The target is a putative PadR-family transcriptional regulator from Rickettsiella grylli, possibly a single domain of it: MVMDMQKKKSIKELLLVLVCAHDGKYTWYQLERELEWRGLAGKVKTSDITDILEKDLLITKKIKSNRGPALPVYNITDSGRAKARELVDQYGLECFKIKKQNPDDYEL

The starting binder is a nanobody (VHH) of 116 residues: QVQLVESGGGLVRTGGSLRLSCAASGSISGLLGMKWYRQAPGLQREWIATIYSSGRTKYASSVEGRFTGSRENEETVYLYLNNLEPEDTAVYYCEVTDVKTGDTYWGQGTQVTVSS

Structure prediction before any mutation:
Amino acid sequence: MVMDMQKKKSIKELLLVLVCAHDGKYTWYQLERELEWRGLAGKVKTSDITDILEKDLLITKKIKSNRGPALPVYNITDSGRAKARELVDQYGLECFKIKKQNPDDYEL
Amino acid sequence: QVQLVESGGGLVRTGGSLRLSCAASGSISGLLGMKWYRQAPGLQREWIATIYSSGRTKYASSVEGRFTGSRENEETVYLYLNNLEPEDTAVYYCEVTDVKTGDTYWGQGTQVTVSS
């Protein structure tokens, strides 16, 4: 019996769930670092985040800083939150928890 | 750094048509969809169209049905201006935003003049 016939996740799906869990806390560079820490270094593309933004699942807001240029952070929209809940229901929360990911589980 | 160059403006009679181009160069990975704005003399700059990375388009109500945007490739979009009227006279600009930094880049603009 093969219990692991489930559909592969996309990097976009992981990003959406991460931002939903950490609303307003990540710049692009912090999301990139999060994926590196999870074993997905080099697997994230800017097209992943632009697609989510252009579908109105996320929005950006620049945060003023005394230490450097203002950078956008990503906030979840109502549509994005609904989609993130759907993904958690589909794959289970354990698939998205902070721990090393297997690149082979992703559509890359 | 991103450079944008608009082209295709000119003088055209009422009822005429033009095709504008916006060409991006430099670090173009990670740009959100290209937007078109225009600025008529004495008026504020007005958003008129967005051509998304997917090729999907959105238009301001003032131009919907007359103007059509299309994406040629990652670098180049077009804006087709049809049934032009004197009130469409303006400098037309394209604009992009870098998704990582939020930096906005503008072209120099291209003049469209519609004669009676």

The site comprises target residues W28, Y29, T46, I49, T50, L53 and E54 in helices, T60 and Y74 in strands, and D56, K62, A70, L71 and P72 in loops. Numbering runs sequentially along each chain and follows no antibody scheme. All structures here are computed, and the effects on binding are estimates that no experiment has tested.

The starting binder uses all three CDR loops. In CDR1, S29 and the backbone of G30 hydrogen-bond to target T46, L32 rests against target T50 and L53, and the backbone of G33 bonds to target E54. In CDR2, Y52 lies against target E54, while S53 and R56 hydrogen-bond to it. In CDR3, V99 meets target T46, I49 and T50 and makes a backbone hydrogen bond to target Y74, and K100 lies along target W28 and T46. This design is the first running best, and replacements always refer to the binder.

## Variant 1

Together, G30Y and L32T in CDR1 and K100V and T101V in CDR3 are predicted to be strongly damaging. The variant has no reliable placement on the target, so its new contacts are unknown. It enlarges a glycine that bonds to target T46 and shortens the side chains that reach target L53 and W28. Any of these could contribute.

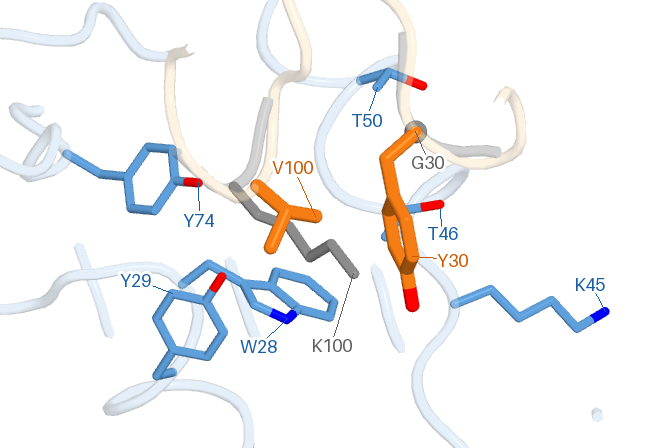
K100V and G30Y near target W28, T46 and Y74, overlaid on the earlier pose, with old side chains gray, new ones orange and target residues blue. In every panel, a dashed line is a polar contact in that particular model; the discussion ignores those that don't recur across predictions.

## Variant 2

G30Q with K100W is also predicted to be strongly damaging, and the binding arrangement becomes uncertain. Both original residues touch target T46, and both replacements add bulk. Crowding is plausible, but the pair cannot show which replacement is responsible.

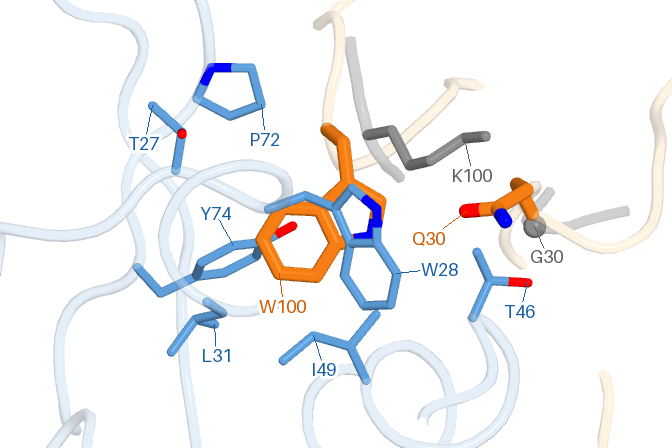
K100W and G30Q overlaid on the earlier pose, near target W28, T46 and I49.

## Variant 3

Combining Y52K and S54Y in CDR2 with V99Q and T101F in CDR3 is predicted to be severely damaging. No dependable complex emerges. Binder S54 and T101 only graze the target, whereas Y52 and V99 make substantial contacts. Losing the ring beside target E54, or bringing a polar amide to nonpolar target I49, might account for the result.

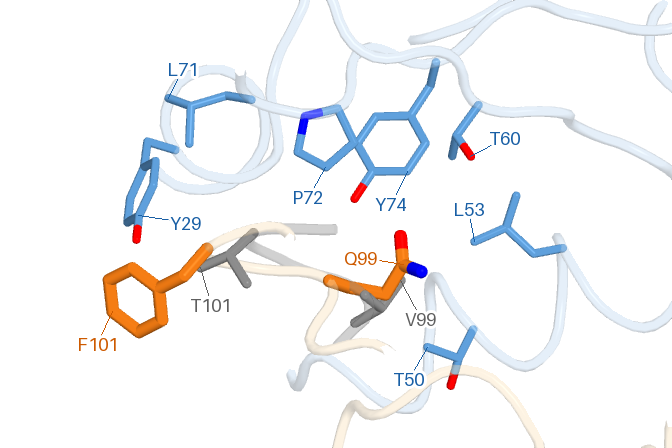
V99Q and T101F with target Y29, T50, L53 and L71.

## Variant 4

The set L32I, S53E, R56Y and T101N is predicted to be damaging, and its position on the target is unresolved. Binder S53 and R56 both hydrogen-bond to target E54 in the running best. An acid at 53 and the loss of a positive charge at 56 could make CDR2 a poorer partner for that glutamate, although neither replacement is tested alone.

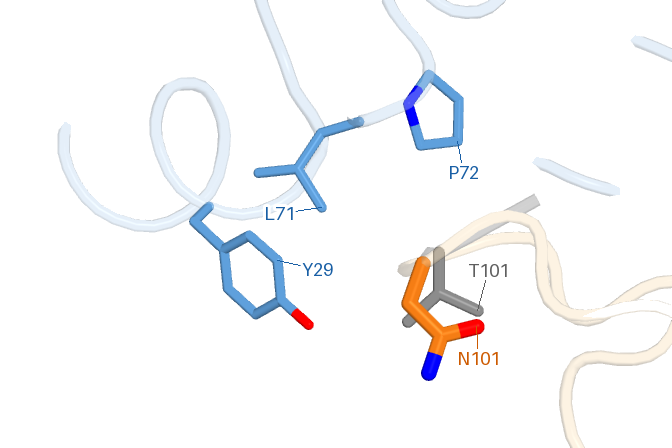
T101N beside target Y29, L71 and P72.

## Variant 5

S53T, in CDR2, is predicted to be advantageous. Threonine retains the backbone and side-chain hydrogen bonds that serine makes to target E54, and it also presses against that residue. Its extra methyl group probably improves the fit without sacrificing the hydroxyl. Although binder V99 loses touch with target T46, this variant becomes the running best.

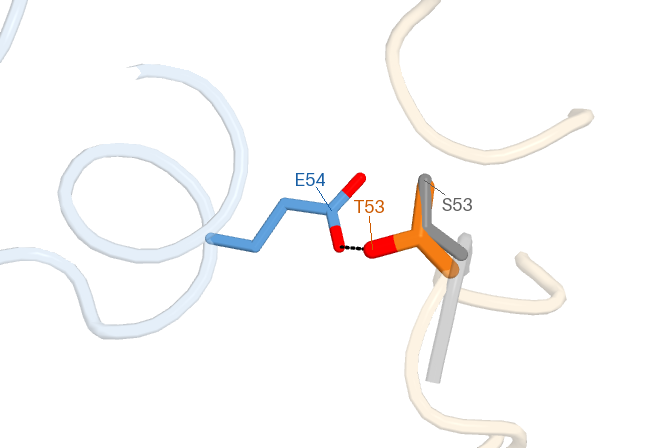
S53T next to target E54.

## Variant 6

I28T, Y52R, V99L and K100F are jointly predicted to be strongly damaging. Binder I28, in CDR1, has no lasting target contact, but the other replacements alter residues that meet target E54, the I49–T50–L53 patch, and W28. With no trustworthy structure for the variant, the loss cannot be assigned to any one of them.

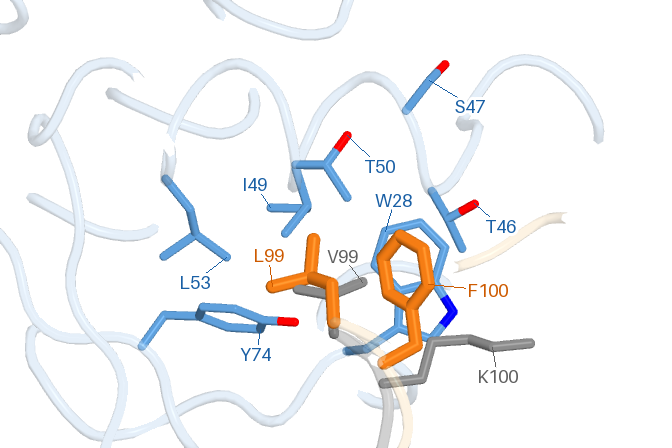
V99L and K100F overlaid on the earlier pose, with target W28, T46, I49 and L53.

## Variant 7

On its own, G33Y is predicted to be severely damaging. The backbone of this CDR1 glycine hydrogen-bonds to target E54, whereas the tyrosine variant finds no well-defined placement. Glycine allows close approach and unusual backbone angles, and a large ring may deny the loop either one.

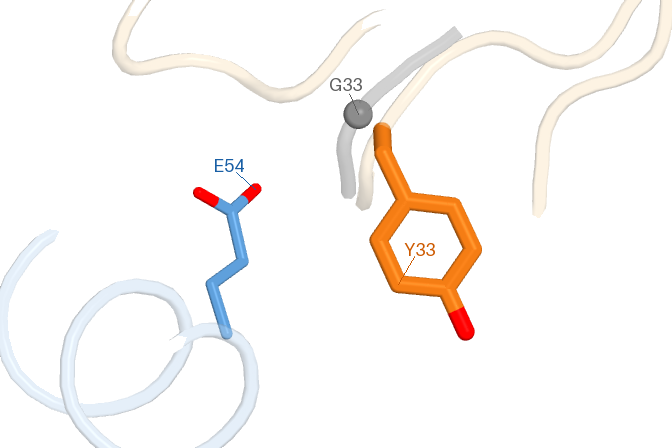
G33Y beside target E54.

## Variant 8

L31Y with V99T is predicted to be damaging. In CDR1, tyrosine brushes target T50 as leucine does, and also skims E54. In CDR3, threonine keeps the backbone bond to target Y74 and the contacts with T50 and L53, but loses I49. Binder L32 also loses target T50. Threonine resembles valine in shape, so its hydroxyl may be ill-suited to this nonpolar patch, though a contribution from L31Y remains possible.

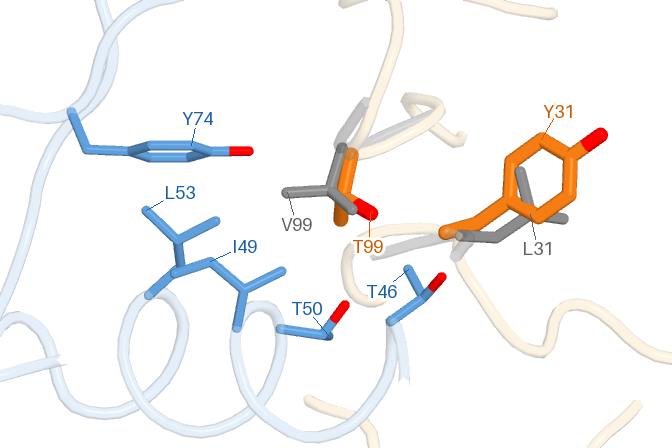
V99T and L31Y with target I49, T50, L53 and Y74.

## Variant 9

K100Y is predicted to be damaging. Like lysine, tyrosine lies against target W28 and T46, and it adds a hydrogen bond to T46. However, the backbone of binder G30 loses its own bond to that threonine. The rigid ring may fit less well than a flexible chain, and the new bond evidently does not compensate.

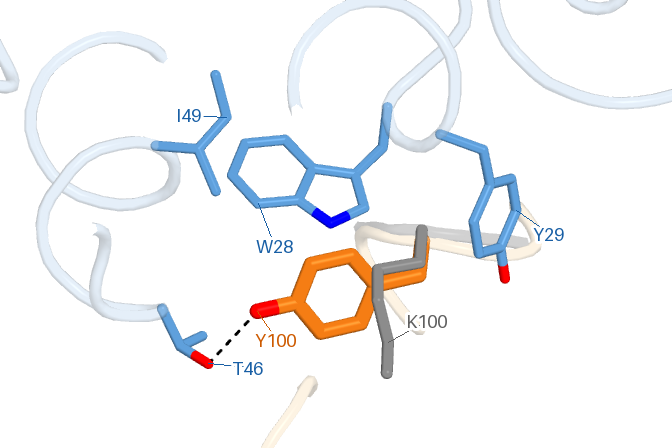
K100Y with target W28, Y29, T46 and I49.

## Variant 10

A smaller residue at the same position, K100S, is predicted to be strongly damaging, with no credible arrangement of the complex. Serine lacks the long hydrocarbon stem that lysine can lay along target W28 and T46. Taken with the milder loss for tyrosine, this suggests that reach matters here, perhaps along with flexibility or charge.

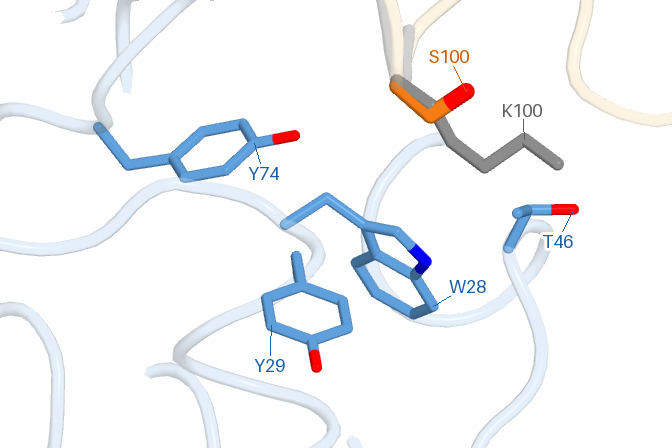
K100S with target W28, Y29 and T46.

## Variant 11

I28T, T53S, S54N and K100F together are predicted to be severely damaging, and the new contacts cannot be established. T53S undoes the earlier gain beside target E54, while K100F again removes the lysine at target W28. The single replacements at 100 make K100F a reasonable suspect, without isolating it.

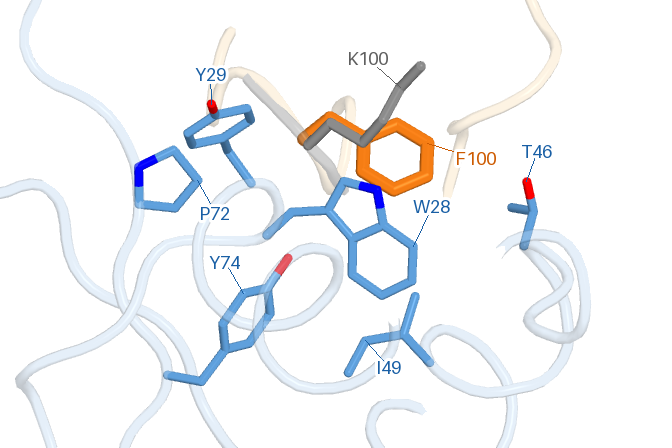
K100F near target W28, T46 and Y74.

## Variant 12

Y52H in CDR2 with D98T in CDR3 is predicted to be advantageous. Histidine keeps a ring against target E54, and position 98 makes no persistent target contact before or after. Binder T53 gains contact with target T50, and binder T101 with target L71. Meanwhile, binder G30 loses its bond to target T46, and binder V99 loses target T50. The smaller ring or the removal of a negative charge may let the loops settle differently. Both replacements enter the running best.

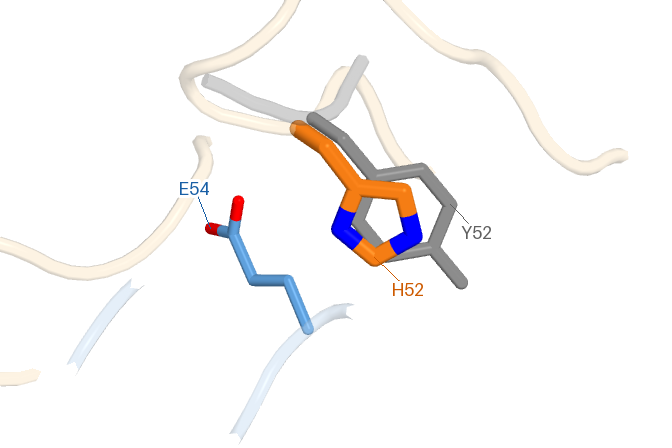
Y52H against target E54.

## Variant 13

The combination of L31F, M34R, T53H and T101R is predicted to be advantageous. Binder F31 still only skims target T50, and R34, like the CDR1 methionine it replaces, has no steady contact. Binder H53 gives up the side-chain hydrogen bond to target E54 but keeps the backbone bond and the contacts with T50 and E54. Binder R101 maintains contact with target L71.

Elsewhere, binder S54 gains a backbone bond to target E54, and binder L32 loses target T50. These modest shifts do not clearly explain the improvement, and no replacement can claim it alone. All four are carried into the running best.

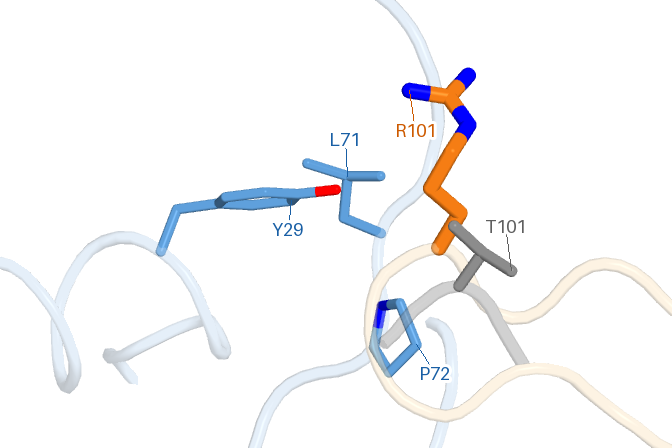
T101R with target Y29, L71 and P72.

## Variant 14

G30L is predicted to be strongly damaging. Glycine now only grazes target T46, whereas leucine fits against both T46 and W28, so the contacts alone do not explain the loss. The CDR1 loop may depend on glycine's conformational freedom, which would also agree with the earlier variants containing G30Y and G30Q.

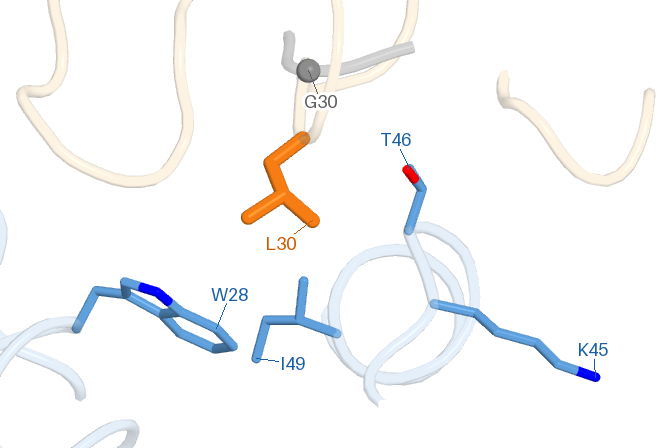
G30L with target W28, K45, T46 and I49.

## Variant 15

H52K is predicted to be severely damaging. Lysine preserves the contact with target E54, adds a hydrogen bond to its backbone and forms a salt bridge with target D56. In CDR3, however, binder R101 loses target L71. The new polar interactions may come at the expense of the overall fit, since an exposed salt bridge often contributes little. A ring appears to suit position 52 better.

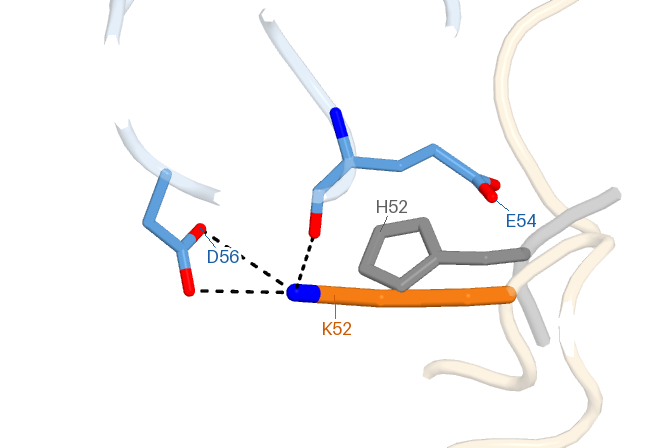
H52K with target E54 and D56.

## Variant 16

F31L, H52Y, H53S and S54N are together predicted to be damaging. The first three restore starting residues, with little change in contacts at 31 or 52. Binder S53 regains a side-chain hydrogen bond to target E54 but lacks histidine's snug fit against T50 and E54. Binder N54 loses the backbone bond to target E54, while binder G33 recovers one. Looser CDR2 contact is a plausible cause, although the individual effects are not separated.

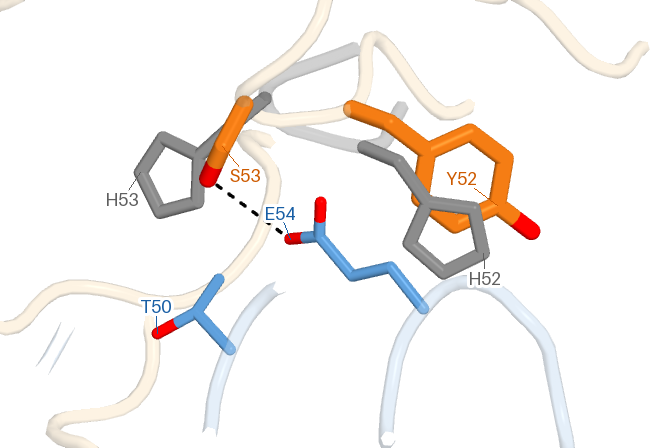
H53S and H52Y with target T50 and E54.

## Variant 17

G33W is predicted to be strongly damaging, leaving the binder without a convincing placement. Glycine makes only faint contact with target E54 in the running best, yet tryptophan fares as poorly as tyrosine did. The position seems to have little room for a large ring, even without its hydrogen bond.

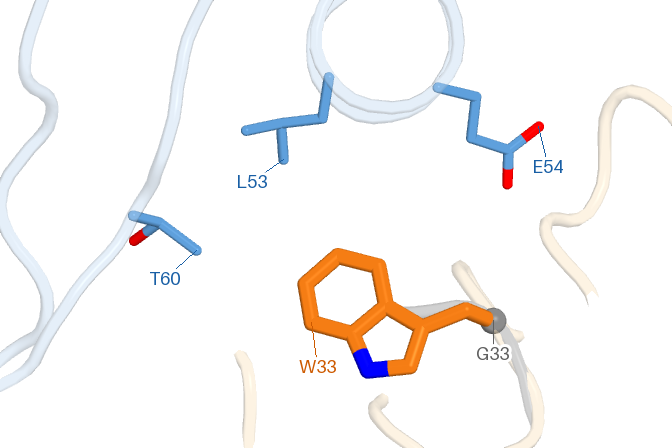
G33W overlaid on the earlier pose, near target L53, E54 and T60.

## Variant 18

G102E, in CDR3, is predicted to be severely damaging. Glutamate keeps the backbone bond to target K62, hydrogen-bonds to target T60 and lies against T60, K62 and P72. Across the interface, binder K58 loses its salt bridge with target D56. Accommodating the new side chain may shift the binder enough to outweigh the local gains.

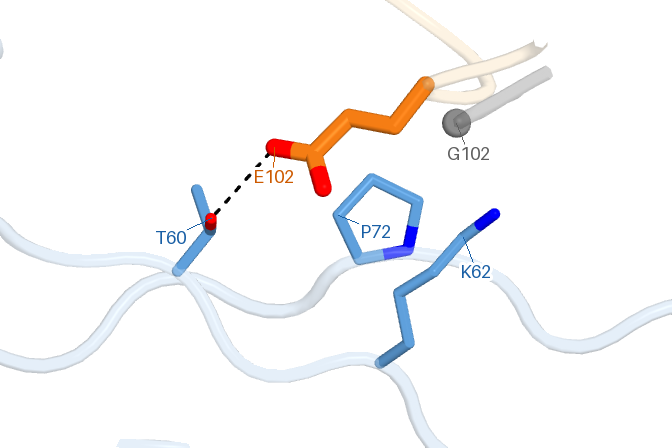
G102E with target T60, K62 and P72.

## What this target wants from a binder

The overall best is variant 13, which differs from the start by L31F, M34R, Y52H, S53H, D98T and T101R: QVQLVESGGGLVRTGGSLRLSCAASGSISGFLGRKWYRQAPGLQREWIATIHHSGRTKYASSVEGRFTGSRENEETVYLYLNNLEPEDTAVYYCEVTTVKRGDTYWGQGTQVTVSS

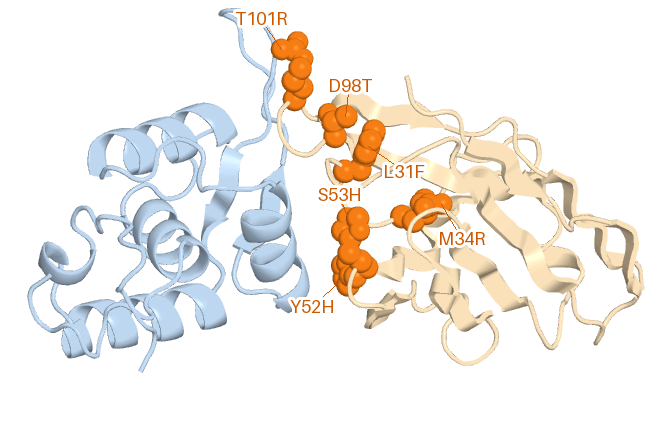
The final complex, with the target pale blue, the binder pale orange and side chains that differ from the start as orange spheres.

This design is predicted to be far better than the starting nanobody, and its interface is modeled with confidence.

The predictions favor a CDR2 that closely surrounds target E54. Binder H52 and H53 lie against it, H53 also reaches target T50, and the backbones of H53 and S54 supply hydrogen bonds. A ring is favored at 52, and at 53 threonine or histidine offers more contact than serine. Binder R56 bonds to the backbone of target E54, and both R56 and K58 form salt bridges with target D56.

Around target T46, the predictions favor keeping the backbone bond from binder S29, a nonpolar valine at 99 and a long, flexible lysine at 100, which also meets target W28 and Y29. Binder R101 rests against target L71, and the backbone of binder G102 bonds to target K62. The evidence for V99, H52, H53 and R101 rests largely on combined replacements.

The predictions argue against bulky side chains in place of binder glycines 30 and 33, glutamate at 102, lysine at 52, and serine or tyrosine at 100. Several of these add contacts and still fare worse, so a new interaction is favored only when the rest of the interface can accommodate it.